The binder covers a surface with two kinds of chemistry: a helical patch of exposed aromatic rings and, beside it, strands and loops bordered by lysines and arginines. The target is an HNH endonuclease signature motif containing protein from Acinetobacter, and its partner is a 94-residue minibinder. All structures and binding effects here are computed predictions, not experimental findings.

Target sequence: MNHPSQARNNEILNQFKIEDALKITPRGYRFSLRFKRALWLASSKLCAYCGDEIENHKSMNVDHFIPKSKGGPEALNNYVCSCGYCNFSKQAVDMDEFRIRMSISKSPLKGIINSTQFKQLTEIGVELPFKIQKFHFEKVIEKGVVS

Starting binder: LRRRDIDTPEARAVIALARRAIVKHRRRVEESDEDPEVSDSVSIADLLEMAIDAYGNGEDEFFVAILEELRRVGGDDPEVLAIVDLFEELLAAS

Co-folded model of the target and the binder:
Amino acid sequence: MNHPSQARNNEILNQFKIEDALKITPRGYRFSLRFKRALWLASSKLCAYCGDEIENHKSMNVDHFIPKSKGGPEALNNYVCSCGYCNFSKQAVDMDEFRIRMSISKSPLKGIINSTQFKQLTEIGVELPFKIQKFHFEKVIEKGVVS
Amino acid sequence: LRRRDIDTPEARAVIALARRAIVKHRRRVEESDEDPEVSDSVSIADLLEMAIDAYGNGEDEFFVAILEELRRVGGDDPEVLAIVDLFEELLAAS
């Protein structure tokens, strides 16, 4: 899978050192609002996963693309602009399940089927009125390739 | 393949409480100029909105996971805890 850092304006982010973006305190991490705004702008104000617009940088989540539990670094290229739904869903399930859930949530069948039902219907050959979606960052990277 | 009926008086009351809390918590974020201290946590407002959607969609395992996260993030906010309790009662009755 391609990396979300390939799908954003890294010239905006190059001005930051990690210590300018992140402070570690006894109570946890603290991301500066200046960094959050830069990440949000560098990501065109869009969630890297679902592509939904994030209204302002204060409501944006900074997602660790490689989770800390899997050895994800505290590094600018591992910080991703995310909405709350995608941030929570990505932590709660594996990436393939997350993609299915996101695809259903953006489909005409939102609120009608869940991921288990999607899999069961597709296994028996039912054609559904949507397809599994690429993440927004994947679509941006793909569009950079001449078709 | 069915969505849950959210038009019952009980469900409407809990959802109304959750929506008032969503507005309140979003205003707190918008009015703050301080750097956030809590890393990686999804906001209470976003979690409440996700809970409403997951409940209505019948995504019960996802809904329970959201309620657990709400307890963790909002553990000292009695309004949030009361809303979580009410959502759990709605689920148990459905």
């Amino acid at each position: 899978m391609n990396h979300p850092s390939q799908a954003r304006n890294n010239e905006i982010l190059n001005q930051f050192k990690i210590e300018d973006a992140l402070k570690i305190t006894p109570r946890g991490y603290r991301f500066s609002l200046r960094f959050k705004r830069a990440l949000w702008l560098a990501s065109s104000k869009l969630c890297a996963y679902c592509g939904d617009e994030i209204e302002n940088h204060k409501s944006m989540n900074v997602d660790h693309f490689i989770p800390k539990s899997k050895g994800g670094p505290e590094a600018l290229n591992n910080y991703v602009c995310s909405c709350g739904y995608c941030n929570f869903s990505k932590q709660a399930v594996d990436m393939d399940e997350f993609r299915i859930r996101m695809s259903i949530s953006k489909s005409p069948l939102k609120g009608i089927i869940n991921s288990t039902q999607f899999k069961q219907l597709t296994e028996i050959g039912v054609e559904l009125p949507f397809k599994i979606q690429k993440f927004h960052f994947e679509k941006v990277i793909e569009k950079g390739v001449v078709s | 393949l069915r969505r849950r009926d959210i038009d019952t008086p009980e469900a409407r009351a809990v959802i109304a409480l959750a929506r008032r809390a969503i507005v309140k918590h979003r205003r707190r974020v918008e009015e703050s100029d301080e750097d956030p201290e809590v890393s990686d946590s999804v906001s209470i407002a976003d979690l409440l909105e996700m809970a409403i959607d997951a409940y209505g969609n019948g995504e019960d395992e996802f809904f329970v996971a959201i309620l657990e996260e709400l307890r963790r993030v909002g553990g000292d906010d009695p309004e949030v805890l009361a809303i979580v309790d009410l959502f759990e009662e709605l689920l148990a009755a459905s």

Binder residues V42, L47, M50, F62, I66 and E69 gather around target F88. An acidic binder loop runs past target R27, R30 and H64, and the end of the first helix meets target K58. Each step mutates the template, the best design so far.

## Step 1: D35E and G75E

The model predicts essentially unaltered binding for D35E with G75E. Binder D35 lies against target R30 and S32 and hydrogen-bonds to the L33 backbone. The longer glutamate trades that bond for a salt bridge with target K23 and a backbone hydrogen bond to R30, perhaps an even exchange. Binder position 75 makes no lasting contact either way. Neither mutation is kept.

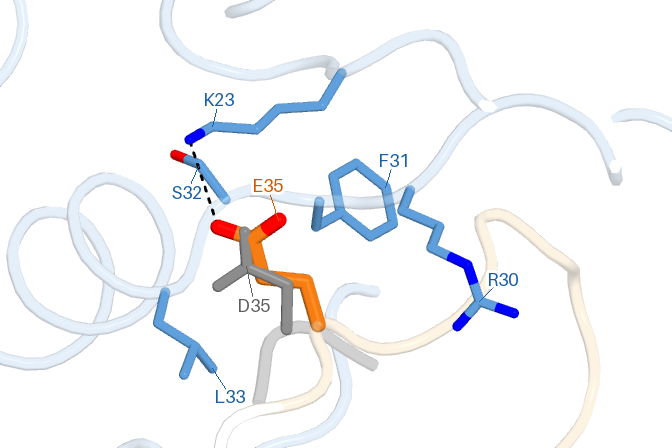
D35E, with the old side chain in gray, the new in orange, and target K23, R30, F31, S32 and L33 in blue. The close-ups each come from a single predicted structure, whose polar contacts are dashed; some don't hold up in repeat predictions, and the text doesn't count them.

## Step 2: L1A and D40A

With L1A and D40A, the binder is predicted to be on par with the template. Alanine gives up the packing of binder L1 against target I113 and Q117, and the hydrogen bond from binder D40 to target H64. Both loop contacts appear dispensable, and the template stands.

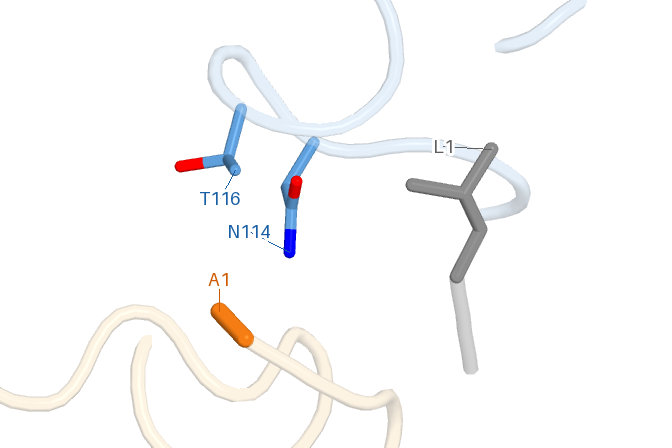
L1A near target N114 and T116, with the old binder overlaid on the new pose.

## Step 3: E30D and S39W

On this prediction, E30D with S39W would make binding much weaker. In the first helix, binder D30 adds a salt bridge with target K58, while the loop tryptophan reaches target Y29 and R30, where serine had no steady contact. Binder S32, however, loses its backbone hydrogen bond to target K58. Accommodating the pair may cost more than the new contacts return.

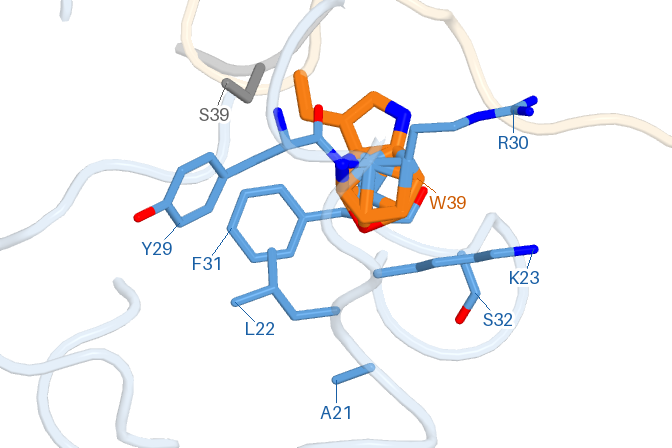
S39W among target residues including K23, Y29, R30 and F31.

## Step 4: S39F and D46Q

Modelled with the target, the S39F/D46Q variant seems no different as a binder. The phenylalanine only grazes target G28 and Y29. In the second helix, glutamine replaces a scarcely engaged aspartate and hydrogen-bonds to target N61 and the S59 backbone. Lost loop packing against target R30 and L33 may offset that gain, and the pair is set aside.

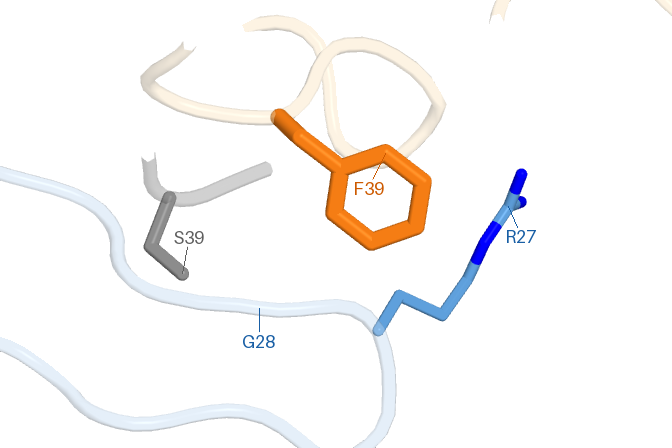
S39F beside target R27 and G28, with the old binder overlaid on the new pose.

## Step 5: V29E and F62Q

One would expect the V29E/F62Q variant to bind far more weakly than the template. Binder V29 originally rests against target K58, and binder F62, in the third helix, against target Y85, F88 and S89. The variant cannot be placed reliably, so its contacts are unknown. Replacing nonpolar packing with polar groups is a plausible cause.

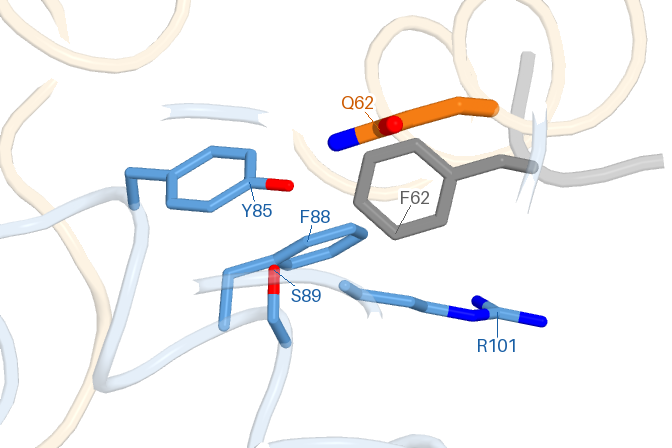
F62Q with target Y85, F88, S89 and R101.

## Step 6: V42L and L47F

According to the prediction, the V42L/L47F variant binds much worse than the template. Both enlarged side chains still reach target F88, but binder residue 42 leaves target G84 and N87 for N61. The binder shifts and loses contacts with target K58, suggesting that this part of the interface has little room for extra bulk.

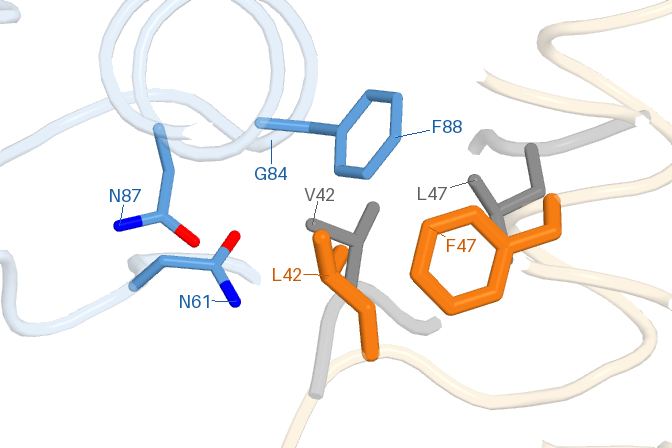
V42L and L47F with target N61, G84, N87 and F88.

## Step 7: E34W and A65I

The model predicts impaired binding for E34W with A65I. Both original residues sit at the fringe of contact. The loop tryptophan now spreads over target L22, K23 and R30 through S32, and the third-helix isoleucine meets target F88. The binder moves, giving up contacts with target G111 and K58, so the added packing may compete with the existing fit.

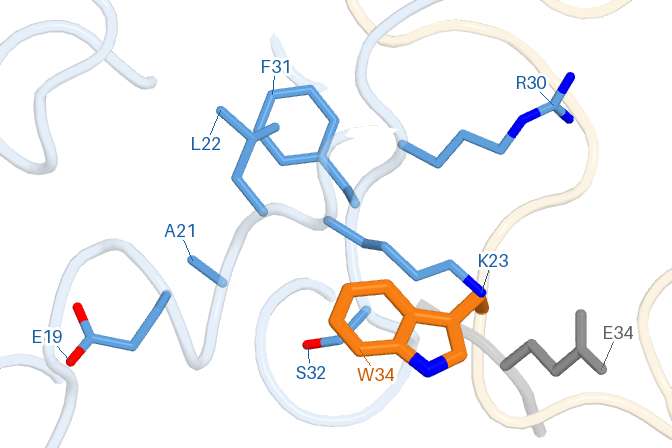
E34W near target L22, K23, R30 and F31, with the old binder overlaid on the new pose.

## Step 8: L47M and F62L

L47M and F62L give what is predicted to be a poorer binder than the template. Methionine maintains the contact with target F88, but leucine at binder position 62 retains only target Y85, losing F88 and S89. The pose shifts too. A leucine may be unable to span the patch as a flat ring does.

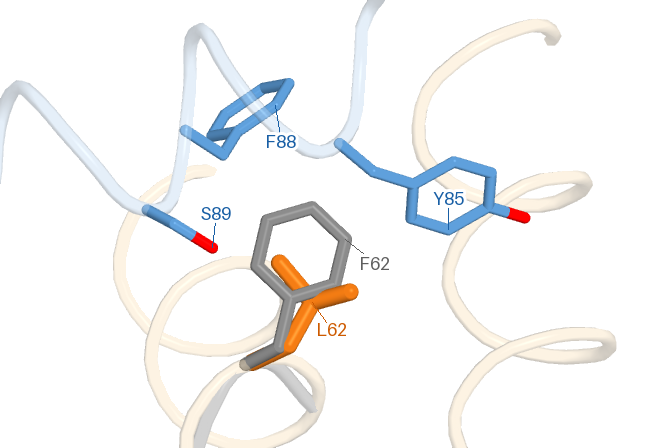
F62L with target Y85, F88 and S89, the old binder overlaid on the new pose.

## Step 9: D40G and I66D

On this prediction, D40G with I66D would make binding far weaker. In the template, binder D40 hydrogen-bonds to target H64 and binder I66 leans on target F88; for the variant, no dependable arrangement emerges. Since D40A is tolerated in step 2, suspicion falls on placing a charge against the aromatic ring, although glycine could also loosen the loop.

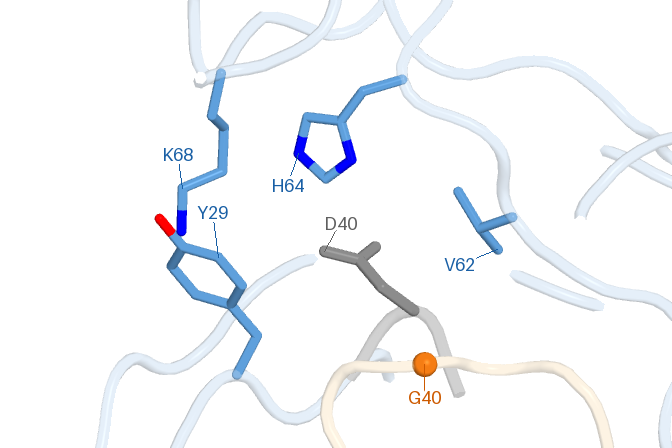
D40G near target Y29, V62, H64 and K68, with the variant overlaid on the earlier pose.

## Step 10: D35E and E59D

Modelled in complex, the D35E/E59D variant seems a stronger binder. Binder loop residue 59 exchanges packing against target N114 for a salt bridge with R101, while binder E35 preserves the hydrogen bond to the target L33 backbone. D35E brings no gain in step 1, so the new charge pair is the likelier explanation. Both mutations enter the template.

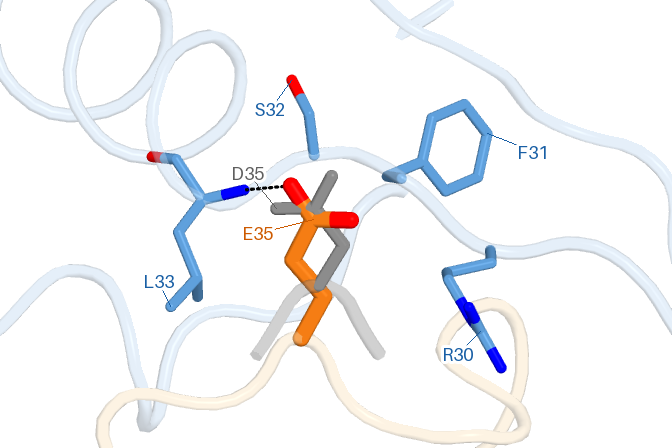
D35E with target R30, F31, S32 and L33.

## Step 11: E30A and F62L

One would expect the E30A/F62L variant to bind more weakly than the new template. Alanine keeps the hydrogen bond to target K58, which needs only the binder's backbone. Where binder F62 touches target Y85, F88, S89 and R101, leucine holds F88 alone, and the pose changes. This again points toward the missing ring.

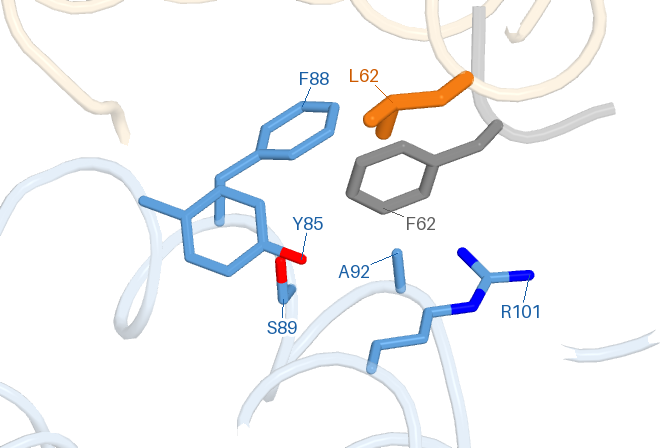
F62L with target Y85, F88, S89, A92 and R101.

## Step 12: L1Q and L47I

According to the prediction, the L1Q/L47I variant binds far worse than the template. Binder residue 1 lets go of target Q117, and binder residue 47 of target F88. The earlier tolerance of L1A makes L47I the stronger suspect: isoleucine branches closer to the backbone and may not reach the ring from the second helix.

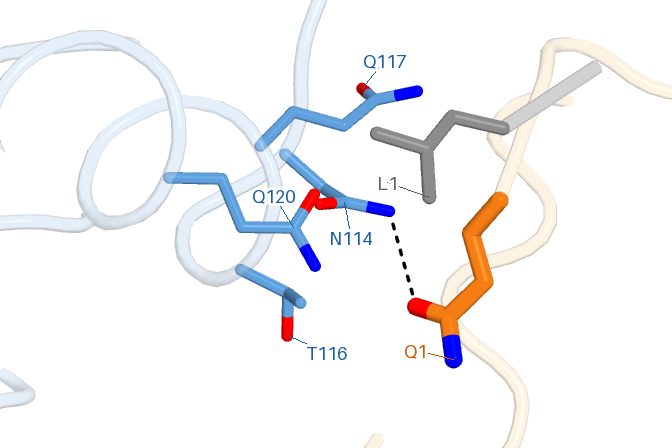
L1Q with target N114, T116, Q117 and Q120.

## Step 13: S39V and V42K

The model predicts severely impaired binding for S39V with V42K. Binder residue 39 exchanges hydrogen bonds to the backbone of target Y29 and F31 for packing against G28 and Y29. The lysine hydrogen-bonds to target Q91 but abandons G84. Lost backbone pairing, a long charged chain beside target F88, or both could be responsible.

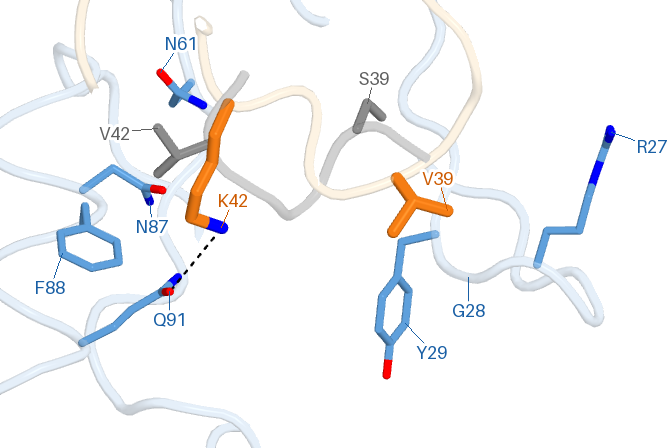
S39V and V42K with target residues including G28, Y29, N87, F88 and Q91.

## Step 14: V38P and V42T

V38P and V42T give what is predicted to be a better binder than the template. Binder V42 only packs against target G84, N87 and F88. Threonine, similar in shape but bearing a hydroxyl, hydrogen-bonds to N87 and the backbone of G84 and F88. Proline drops the contact of binder V38 with target R27 but may stiffen the loop. Their contributions cannot be separated, and both are carried forward.

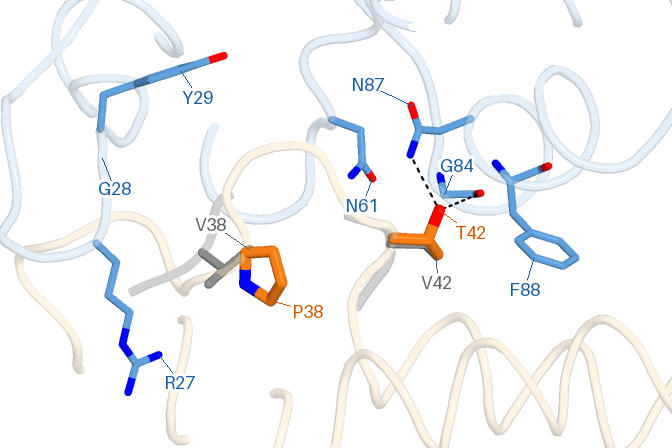
V38P and V42T with target residues including R27, G84, N87 and F88.

## Step 15: D59S and A65P

On this prediction, D59S with A65P would make binding much weaker. Serine removes the salt bridge with target R101. Proline, like the alanine before it, merely brushes target F88, but it lacks the amide hydrogen that a helix needs. The lost charge pair and a distorted third helix are both credible causes.

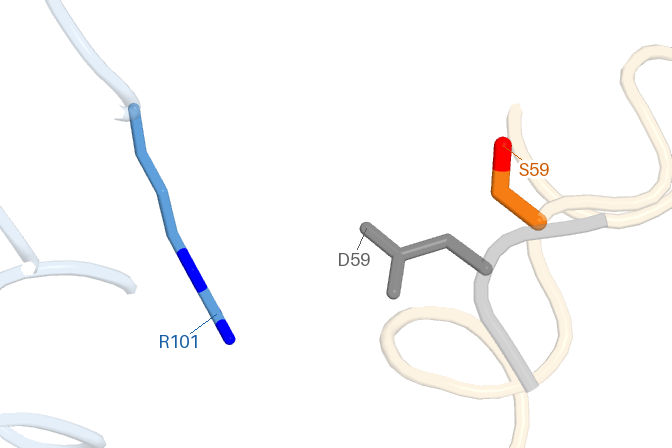
D59S with target R101.

## Step 16: V29L and F62L

Modelled with the target, the V29L/F62L variant seems a weaker binder. Binder residue 29 still rests against target K58. Leucine at binder position 62 loses target Y85 and S89 and only skims F88 and R101, and the salt bridge from binder D59 disappears. The ring may therefore also help to position target R101.

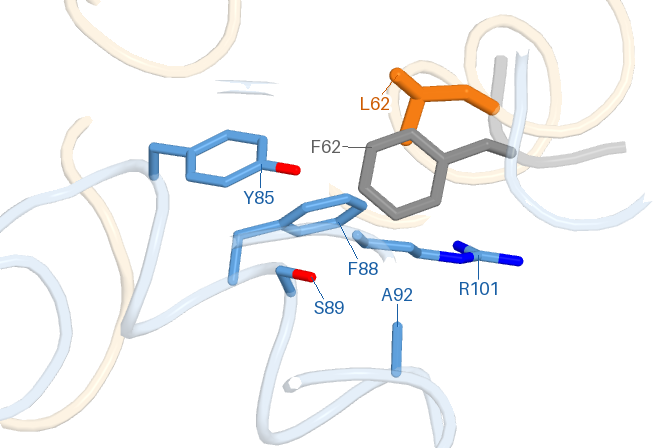
F62L beside target Y85, F88, S89, A92 and R101.

## What the target asks of a binder

The best design is the template from step 14. It carries D35E, V38P, V42T and E59D, has a confidently modelled interface, and is predicted to bind far better than the start.

Final binder: LRRRDIDTPEARAVIALARRAIVKHRRRVEESDEEPEPSDSTSIADLLEMAIDAYGNGDDEFFVAILEELRRVGGDDPEVLAIVDLFEELLAAS

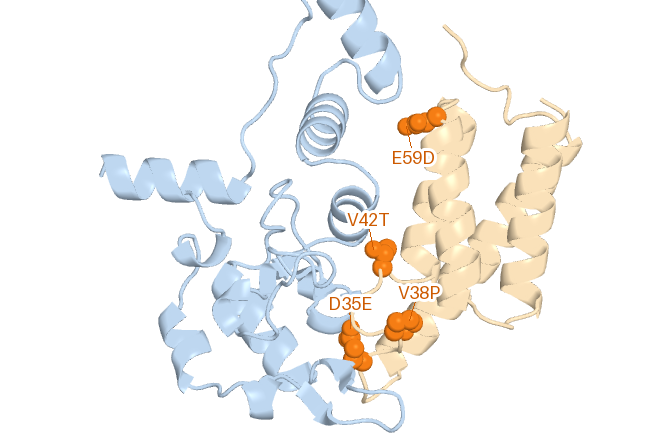
The final complex, with the target in pale blue, the binder in pale orange and side chains that differ from the start as orange spheres.

The predictions favor a closely fitted, largely nonpolar cradle for target Y85 and F88, built from binder L47, M50, F62 and I66. Although mutations are only tested in pairs, they point to an aromatic ring at binder position 62, leucine at 47, and a compact hydrogen-bonding threonine at 42.

Around that core, the predictions favor acidic side chains facing the target's basic ones. Binder D59 pairs with target R101, while binder E34, E35 and E37 engage target R27, R30 and K36. Hydrogen bonds from binder S39 to the target F31 backbone, and from the binder's backbone to target K58 and N61, complete the fit.

The same predictions argue against extra bulk at binder position 42, charge at 42 or 66, a smaller or polar residue at 62, and proline in the third helix. Variants with tryptophan in the acidic loop also fare poorly despite their new contacts, which suggests that added surface is of little use when it disturbs the existing fit.